Biochemist: The target is an Xcc1710-like domain-containing protein from Alphaproteobacteria.

Target sequence: MDITPHIRESQVVVDGYGDGGFRINGERREGGLIVLETEALSIPAVSMDDLTPAVLQPLVDRADVLDVVIFGTGARMAFLSPEVMELLDRHRIGFDPMDTGAACRSFNVLVTEDRRAAAVLLPV

Starting minibinder: SEEFVRYLYRFMAERYERVRPFLGPEEREALEEGLRHPAAEVLEETFQIFPRAQWELRFAERR

Folding the sequences together gives this model.
């Protein structure tokens, strides 16, 4: 009986968060990230005010292979700006804002289920 | 802000019929009640129902 979760090779896993950064597949990363199934991208954003269309361009570039983006908005859930919500809606990308800890857990689950998901993670 | 609250309720109302099939009966009742009686103090509670249904819509559209 095998109860070990199946993790695909090269799959991004968010192993931890806090102190201004994250642990990604065992490696420490500082600041905000966009995480995808097989890559983690540093972004120049640490708060909701930093989340602009320009910062989110990597999601737009991948719109044809993304269904949903989880937003880790910091210590508490915060609403996305109208500008960001309309950007994602135009590109038919679903979104869900939540606190950063919840976002990390939700991302790991969605990718493990082979969902076409990304997360935008602001540090705490 | 009062303008942002109205924006969010409008955003959800305009998209409700498309996401409705992805909501359970209790979620439909709760979201419909919020849309029927928009109020700033319950916006977060109402909005939390919407994003999950929207992403299920996106998953279904891509199959």
């Amino acid at each position: 009986m095998d109860i070990t979760p199946h993790i695909r090779e090269s799959q991004v896993v968010v192993d931890g968060y806090g102190d201004g950064g994250f642990r990604i597949n065992g490696e420490r990363r500082e600041g905000g990230l966009i995480v995808l199934e097989t890559e983690a991208l540093s972004i120049p954003a640490v708060s909701m005010d930093d989340l602009t269309p320009a910062v989110l361009q990597p999601l737009v570039d991948r719109a044809d292979v993304l269904d949903v983006v989880i937003f880790g908005t910091g210590a508490r859930m915060a609403f996305l700006s109208p500008e960001v919500m309309e950007l994602l809606d135009r590109h038919r990308i679903g979104f869900d804002p939540m606190d950063t800890g919840a976002a990390c857990r939700s991302f790991n689950v969605l990718v493990t289920e082979d969902r076409r998901a990304a997360a935008v993670l602001l540090p705490v | 802000s009062e303008e942002f609250v109205r924006y969010l309720y409008r955003f959800m109302a305009e998209r409700y019929e498309r996401v409705r099939p992805f909501l359970g009966p209790e979620e439909r009742e709760a979201l419909e009640e919020g849309l029927r009686h928009p109020a700033a103090e319950v916006l977060e509670e109402t909005f939390q129902i919407f994003p999950r249904a929207q992403w299920e819509l996106r998953f279904a559209e891509r199959r």

Structural biologist: The structures and outcomes here all come from computation, and none has been measured at the bench.

Biochemist: What does Arg15Leu do in the binder's first helix?

Structural biologist: It is predicted to be severely damaging. Arg15 forms a salt bridge with the target's Asp89, and with leucine the binder cannot be placed reliably. A neutral side chain cannot pair with that carboxylate, which probably explains the loss. The starting design remains the running best.

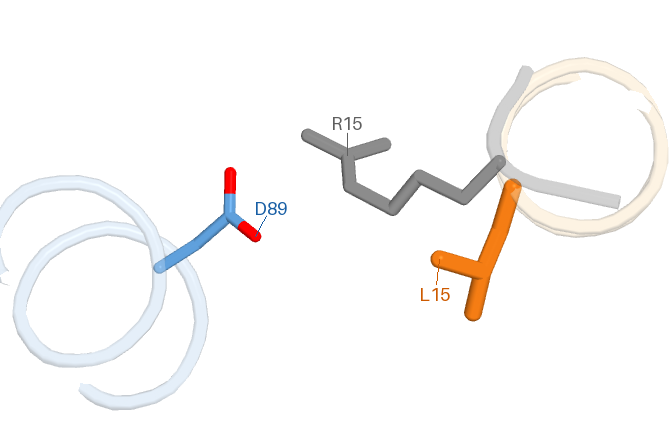
Arg15Leu is overlaid on the earlier pose near target Asp89, with the old side chain gray, the new one orange and target residues blue. Here and below, any dashes link polar atoms that lie close in one sampled model; a bond that most other predictions lack is treated as absent in the text.

Biochemist: How about Phe11Arg together with Arg58Ala?

Structural biologist: Predicted binding is far weaker, with no dependable pose, so neither is kept. In the first helix, Phe11 lies against the target's Met85, Asp89 and Phe95. In the third, Arg58 bridges to that same Asp89. The pair removes both a greasy contact and a charge pair, and either could be responsible.

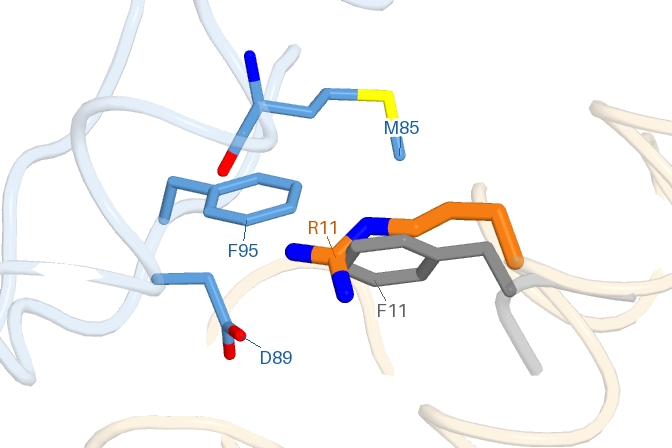
Phe11Arg is overlaid on the earlier pose beside target Met85, Asp89 and Phe95.

Biochemist: And Pro51Tyr, in the third helix?

Structural biologist: That is predicted to be advantageous and becomes the running best. Proline touches only the target's Asp96, whereas tyrosine spans the strand from Phe95 to Pro97. The binder's Phe47 trades target Pro97 for Met85, and its Gln54 gains contact with Phe95. The broad ring likely covers the strand better, and removing proline may also steady the helix.

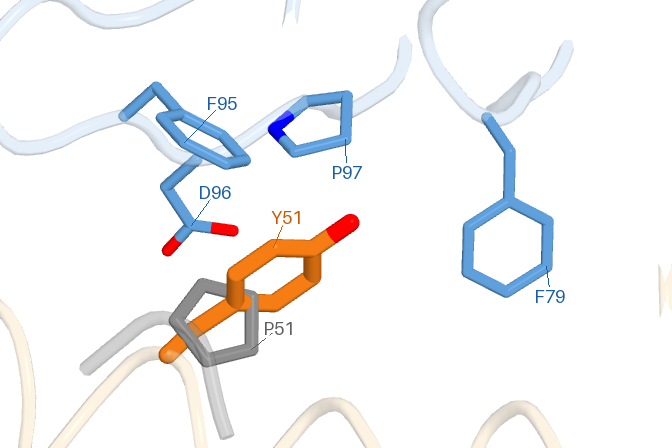
Pro51Tyr is shown with target Phe79, Phe95, Asp96 and Pro97.

Biochemist: What happens with Phe59Asp, near the end of that helix?

Structural biologist: It is computed to be highly unfavorable and is dropped. Phe59 rests against the target's Arg115, so an acid might seem a natural partner, yet no credible complex emerges. The site may need nonpolar bulk, and the target's nearby Asp67 could repel aspartate.

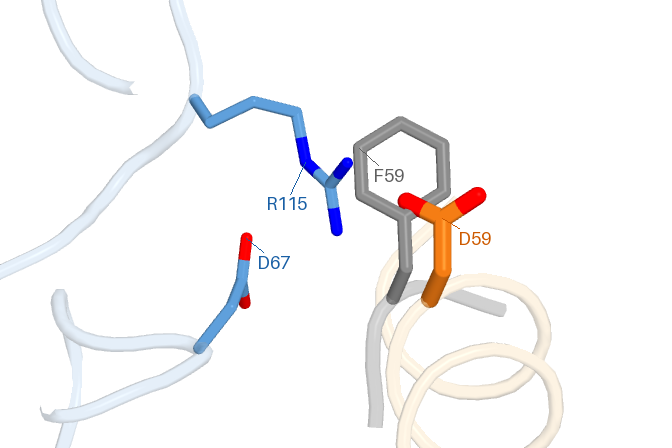
Phe59Asp is shown with target Asp67 and Arg115.

Biochemist: What about Gln54Arg, also in the third helix?

Structural biologist: The edit is predicted to be very harmful, so glutamine stays. Gln54 sits against the target's Phe95 and hydrogen-bonds to its backbone, while the arginine version has no well-defined placement. I infer that glutamine's length and neutral amide suit the edge of this strand.

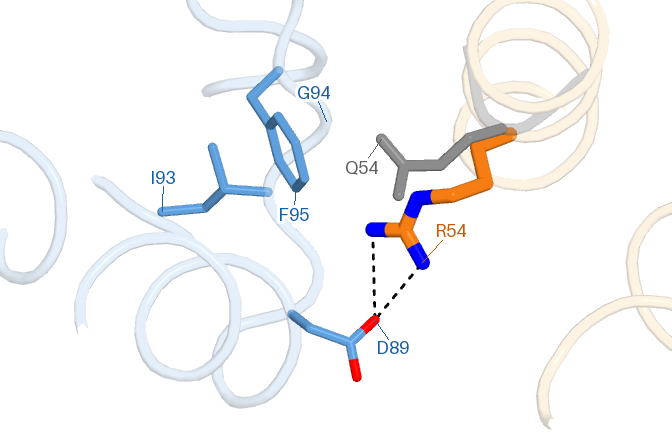
Gln54Arg is shown with target Asp89, Ile93, Gly94 and Phe95.

Biochemist: How does its neighbor respond to Trp55Met?

Structural biologist: Predicted binding is stronger, and this candidate takes over as the running best. Methionine keeps tryptophan's contacts with the target's Val68, Ile70 and Asp96 but gives up Leu110. Elsewhere, binder Phe11 picks up target Glu86, and binder Arg58 reaches Gly94. A slimmer, flexible hydrophobe may let the helix settle more comfortably.

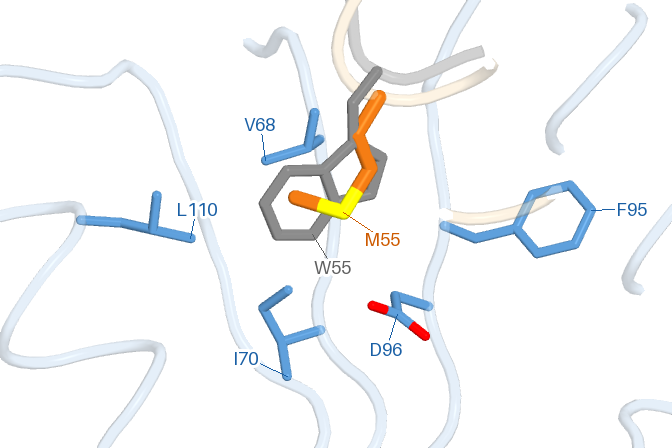
Trp55Met is shown with target Val68, Ile70, Phe95, Asp96 and Leu110.

Biochemist: What does Arg58Ser do?

Structural biologist: It is computed to be unfavorable, so arginine is retained. Arg58 bridges to the target's Asp89 and runs along Asp67, Arg92, Ile93 and Gly94. Serine offers only a hydrogen bond to the Gly94 backbone, and other contacts fade, including that of binder Met55 with target Ile70. Arginine's reach and salt bridge apparently outweigh any repulsion from Arg92.

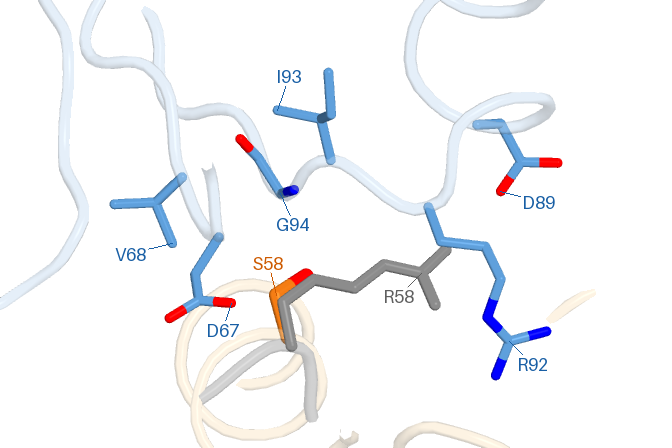
Arg58Ser is shown with target Asp67, Val68, Asp89, Arg92, Ile93 and Gly94.

Biochemist: And Glu44Asp, earlier in that helix?

Structural biologist: That one is predicted to be tolerated, with little change, and the running best stands. Glutamate touches the target's Met77, while aspartate touches Phe79 instead. Neither partner is charged, so there is no salt bridge to disturb.

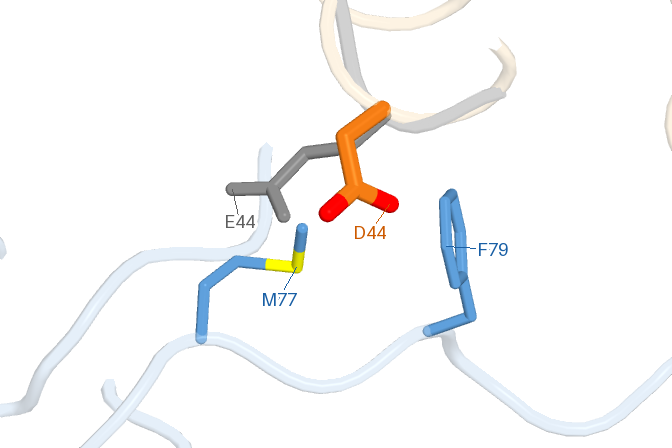
Glu44Asp is shown with target Met77 and Phe79.

Biochemist: What comes of Gln54Lys?

Structural biologist: Predicted binding is much weaker, and the edit is set aside. Lysine gains a salt bridge to the target's Asp89 but loses glutamine's contacts with Gly94 and Phe95, including the backbone hydrogen bond. Binder Arg15 also loses its bridge to target Glu86, and binder Arg18 its bridge to Asp89. New backbone hydrogen bonds from binder Arg58 do not make up for this. The added charge may simply compete for an acid that already has partners.

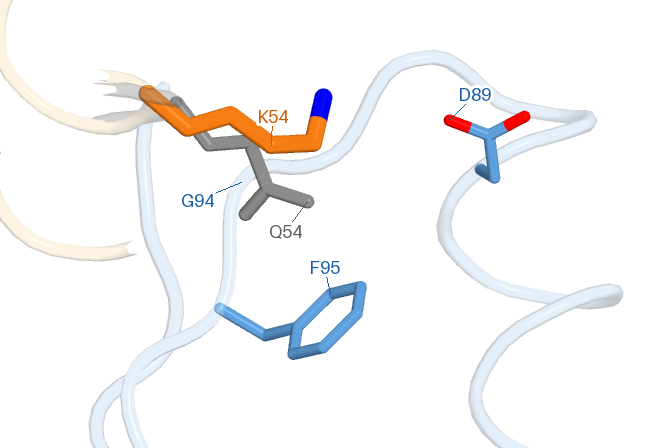
Gln54Lys is shown with target Asp89, Gly94 and Phe95.

Biochemist: How does Gln48Ser fare in the third helix?

Structural biologist: It is predicted to be harmless but brings no clear gain, so it is not adopted. Gln48 only grazes the target's Met77, Asp96 and Pro97, and serine makes no lasting contact. This glutamine seems to contribute little.

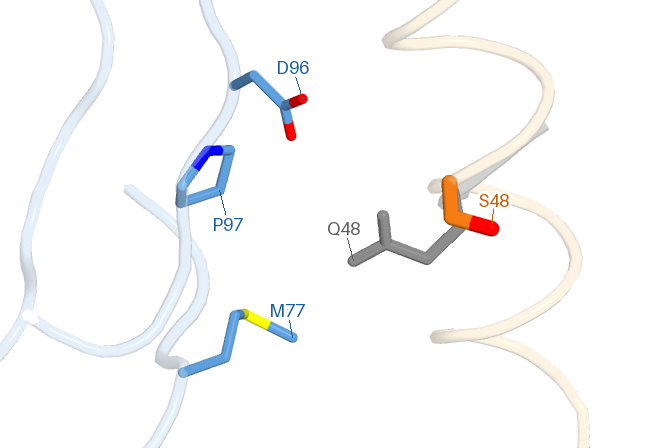
Gln48Ser is shown with target Met77, Asp96 and Pro97.

Biochemist: What about Met55Asp?

Structural biologist: It is predicted to be heavily damaging, and methionine stays. Met55 covers the target's Val68, Ile70 and Asp96, and with aspartate the binding pose becomes uncertain. Tryptophan and methionine both offer nonpolar surface, whereas a carboxylate would presumably be stripped of water beside another acid.

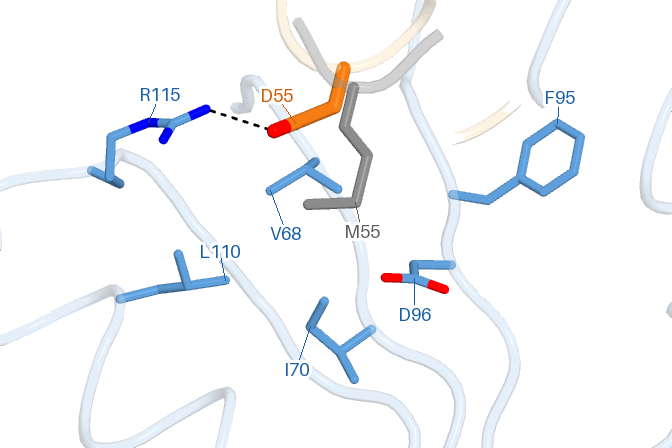
Met55Asp is shown with target Val68, Ile70, Phe95, Asp96, Leu110 and Arg115.

Biochemist: And Glu44Ala?

Structural biologist: Predicted binding is essentially unchanged, as is the running best. Glutamate's contact with the target's Met77 gives way to a faint brush with Met77 and Phe79, and binder Phe47 loses target Met85. With aspartate and alanine both accepted, neither length nor charge looks important here.

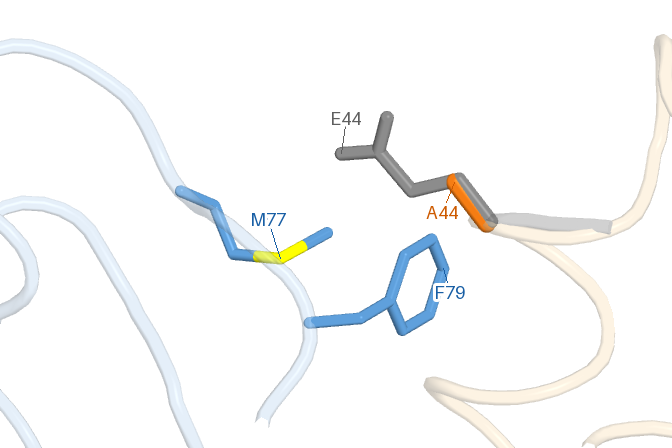
Glu44Ala is shown with target Met77 and Phe79.

Biochemist: What happens when Gln54Lys is combined with Phe59Tyr?

Structural biologist: The pair is computed to be very unfavorable and is discarded. Gln54's hold on the target's Gly94 and Phe95, and Phe59's on Asp67, Val68 and Arg115, give way to an unreliable pose. Gln54Lys alone already carries a large predicted cost, so this says little about tyrosine at 59.

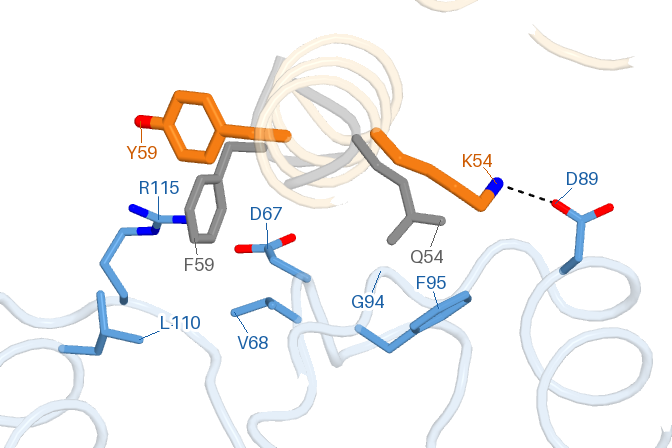
Phe59Tyr and Gln54Lys are shown with target Asp67, Val68, Asp89, Gly94, Phe95, Leu110 and Arg115.

Biochemist: How about Tyr7Phe, in the first helix?

Structural biologist: It is predicted to be tolerated without a real gain, so tyrosine remains. Removing the hydroxyl removes a hydrogen bond to the target's Glu86, but the ring still meets Pro82 and Met85 and now leans on Glu86. Binder Phe11 and Arg15 lose their own contacts with that glutamate. The ring appears to matter more than the hydrogen bond.

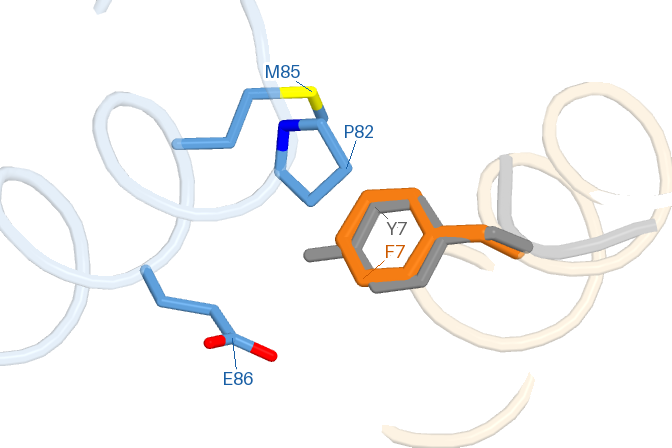
Tyr7Phe is shown with target Pro82, Met85 and Glu86.

Biochemist: What do Phe47Ile and Phe59Met do together?

Structural biologist: They are predicted to be helpful, and both enter the running best. Phe47 contacts the target's Phe79 and Met85, while isoleucine only skims Phe79. Met59 keeps Val68 and Arg115 on the target but lets go of Asp67. Meanwhile, binder Met55 gains target Gly94 and Phe95, and binder Tyr7 loses Met85. Less bulk may seat the third helix better on the strand, but neither edit can be credited separately.

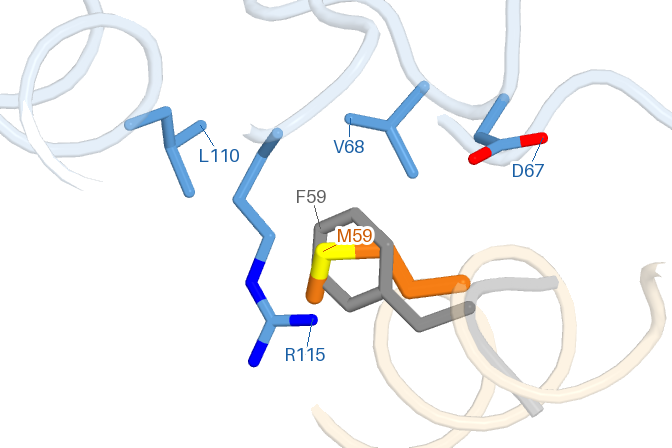
Phe59Met is shown with target Asp67, Val68, Leu110 and Arg115.

Biochemist: And Leu8Tyr with Tyr51Asn?

Structural biologist: Predicted binding is far weaker, so neither is carried forward. In the first helix, Tyr8 keeps leucine's contacts with the target's Phe79 and Met85 and adds a hydrogen bond to the Leu80 backbone. Asn51 hydrogen-bonds to target Asp96 but abandons Phe95 and Pro97, and binder Gln54 loses target Gly94. Losing the ring at 51 is a plausible cause, given its earlier benefit, though Tyr8 may contribute.

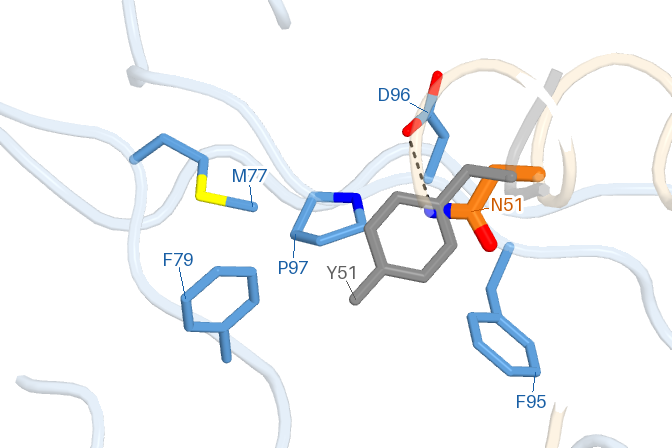
Tyr51Asn is shown with target Met77, Phe79, Phe95, Asp96 and Pro97.

Biochemist: What about Ile47Phe with Gln54Tyr?

Structural biologist: That candidate is predicted to be severely harmful, has no trustworthy pose and is dropped. It replaces Ile47, in slight contact with the target's Phe79, and Gln54, which is bonded to the Phe95 backbone. Phe47 is compatible with earlier designs, so I suspect the lost glutamine, although the pair cannot prove it.

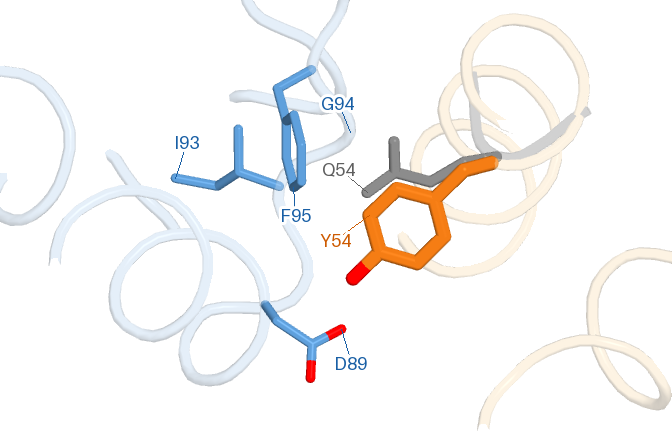
Gln54Tyr is overlaid on the earlier pose beside target Asp89, Ile93, Gly94 and Phe95.

Biochemist: Which design is best overall?

Structural biologist: The one carrying Phe47Ile, Pro51Tyr, Trp55Met and Phe59Met. Its predicted binding is far stronger than the starting design's, and its interface is modelled with confidence.

Final sequence: SEEFVRYLYRFMAERYERVRPFLGPEEREALEEGLRHPAAEVLEETIQIFYRAQMELRMAERR

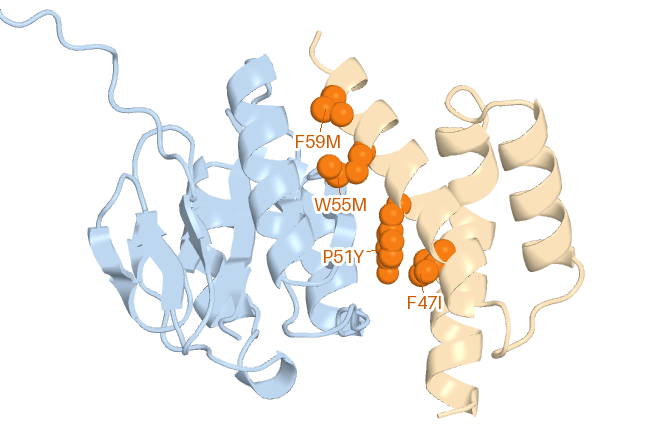
The final complex has the target in pale blue and the binder in pale orange, with side chains that differ from the start as orange spheres.

Biochemist: So what does this target want from a binder?

Structural biologist: The predictions favor nonpolar coverage supported by well-placed polar contacts. On the binder's first helix, Phe4, an aromatic ring at 7, Leu8 and Phe11 cover the target patch formed by Phe79, Pro82, Met85 and Phe95, though of these only position 7 is tested alone. Arginines at binder positions 15 and 58 pair with the target's Asp89.

On the third helix, the predictions favor tyrosine at 51 across target residues 95 to 97, glutamine at 54 for the Phe95 backbone, and methionine at 55 over Val68 and Ile70. Isoleucine at 47 and methionine at 59 are favored as a pair, while positions 44 and 48 accept smaller residues.

The predictions argue against acids at binder positions 55 and 59, positive charge at 54, and giving up the arginine at 15 or 58. Above all, they disfavor trading a broad, well-fitted contact for a new salt bridge or hydrogen bond.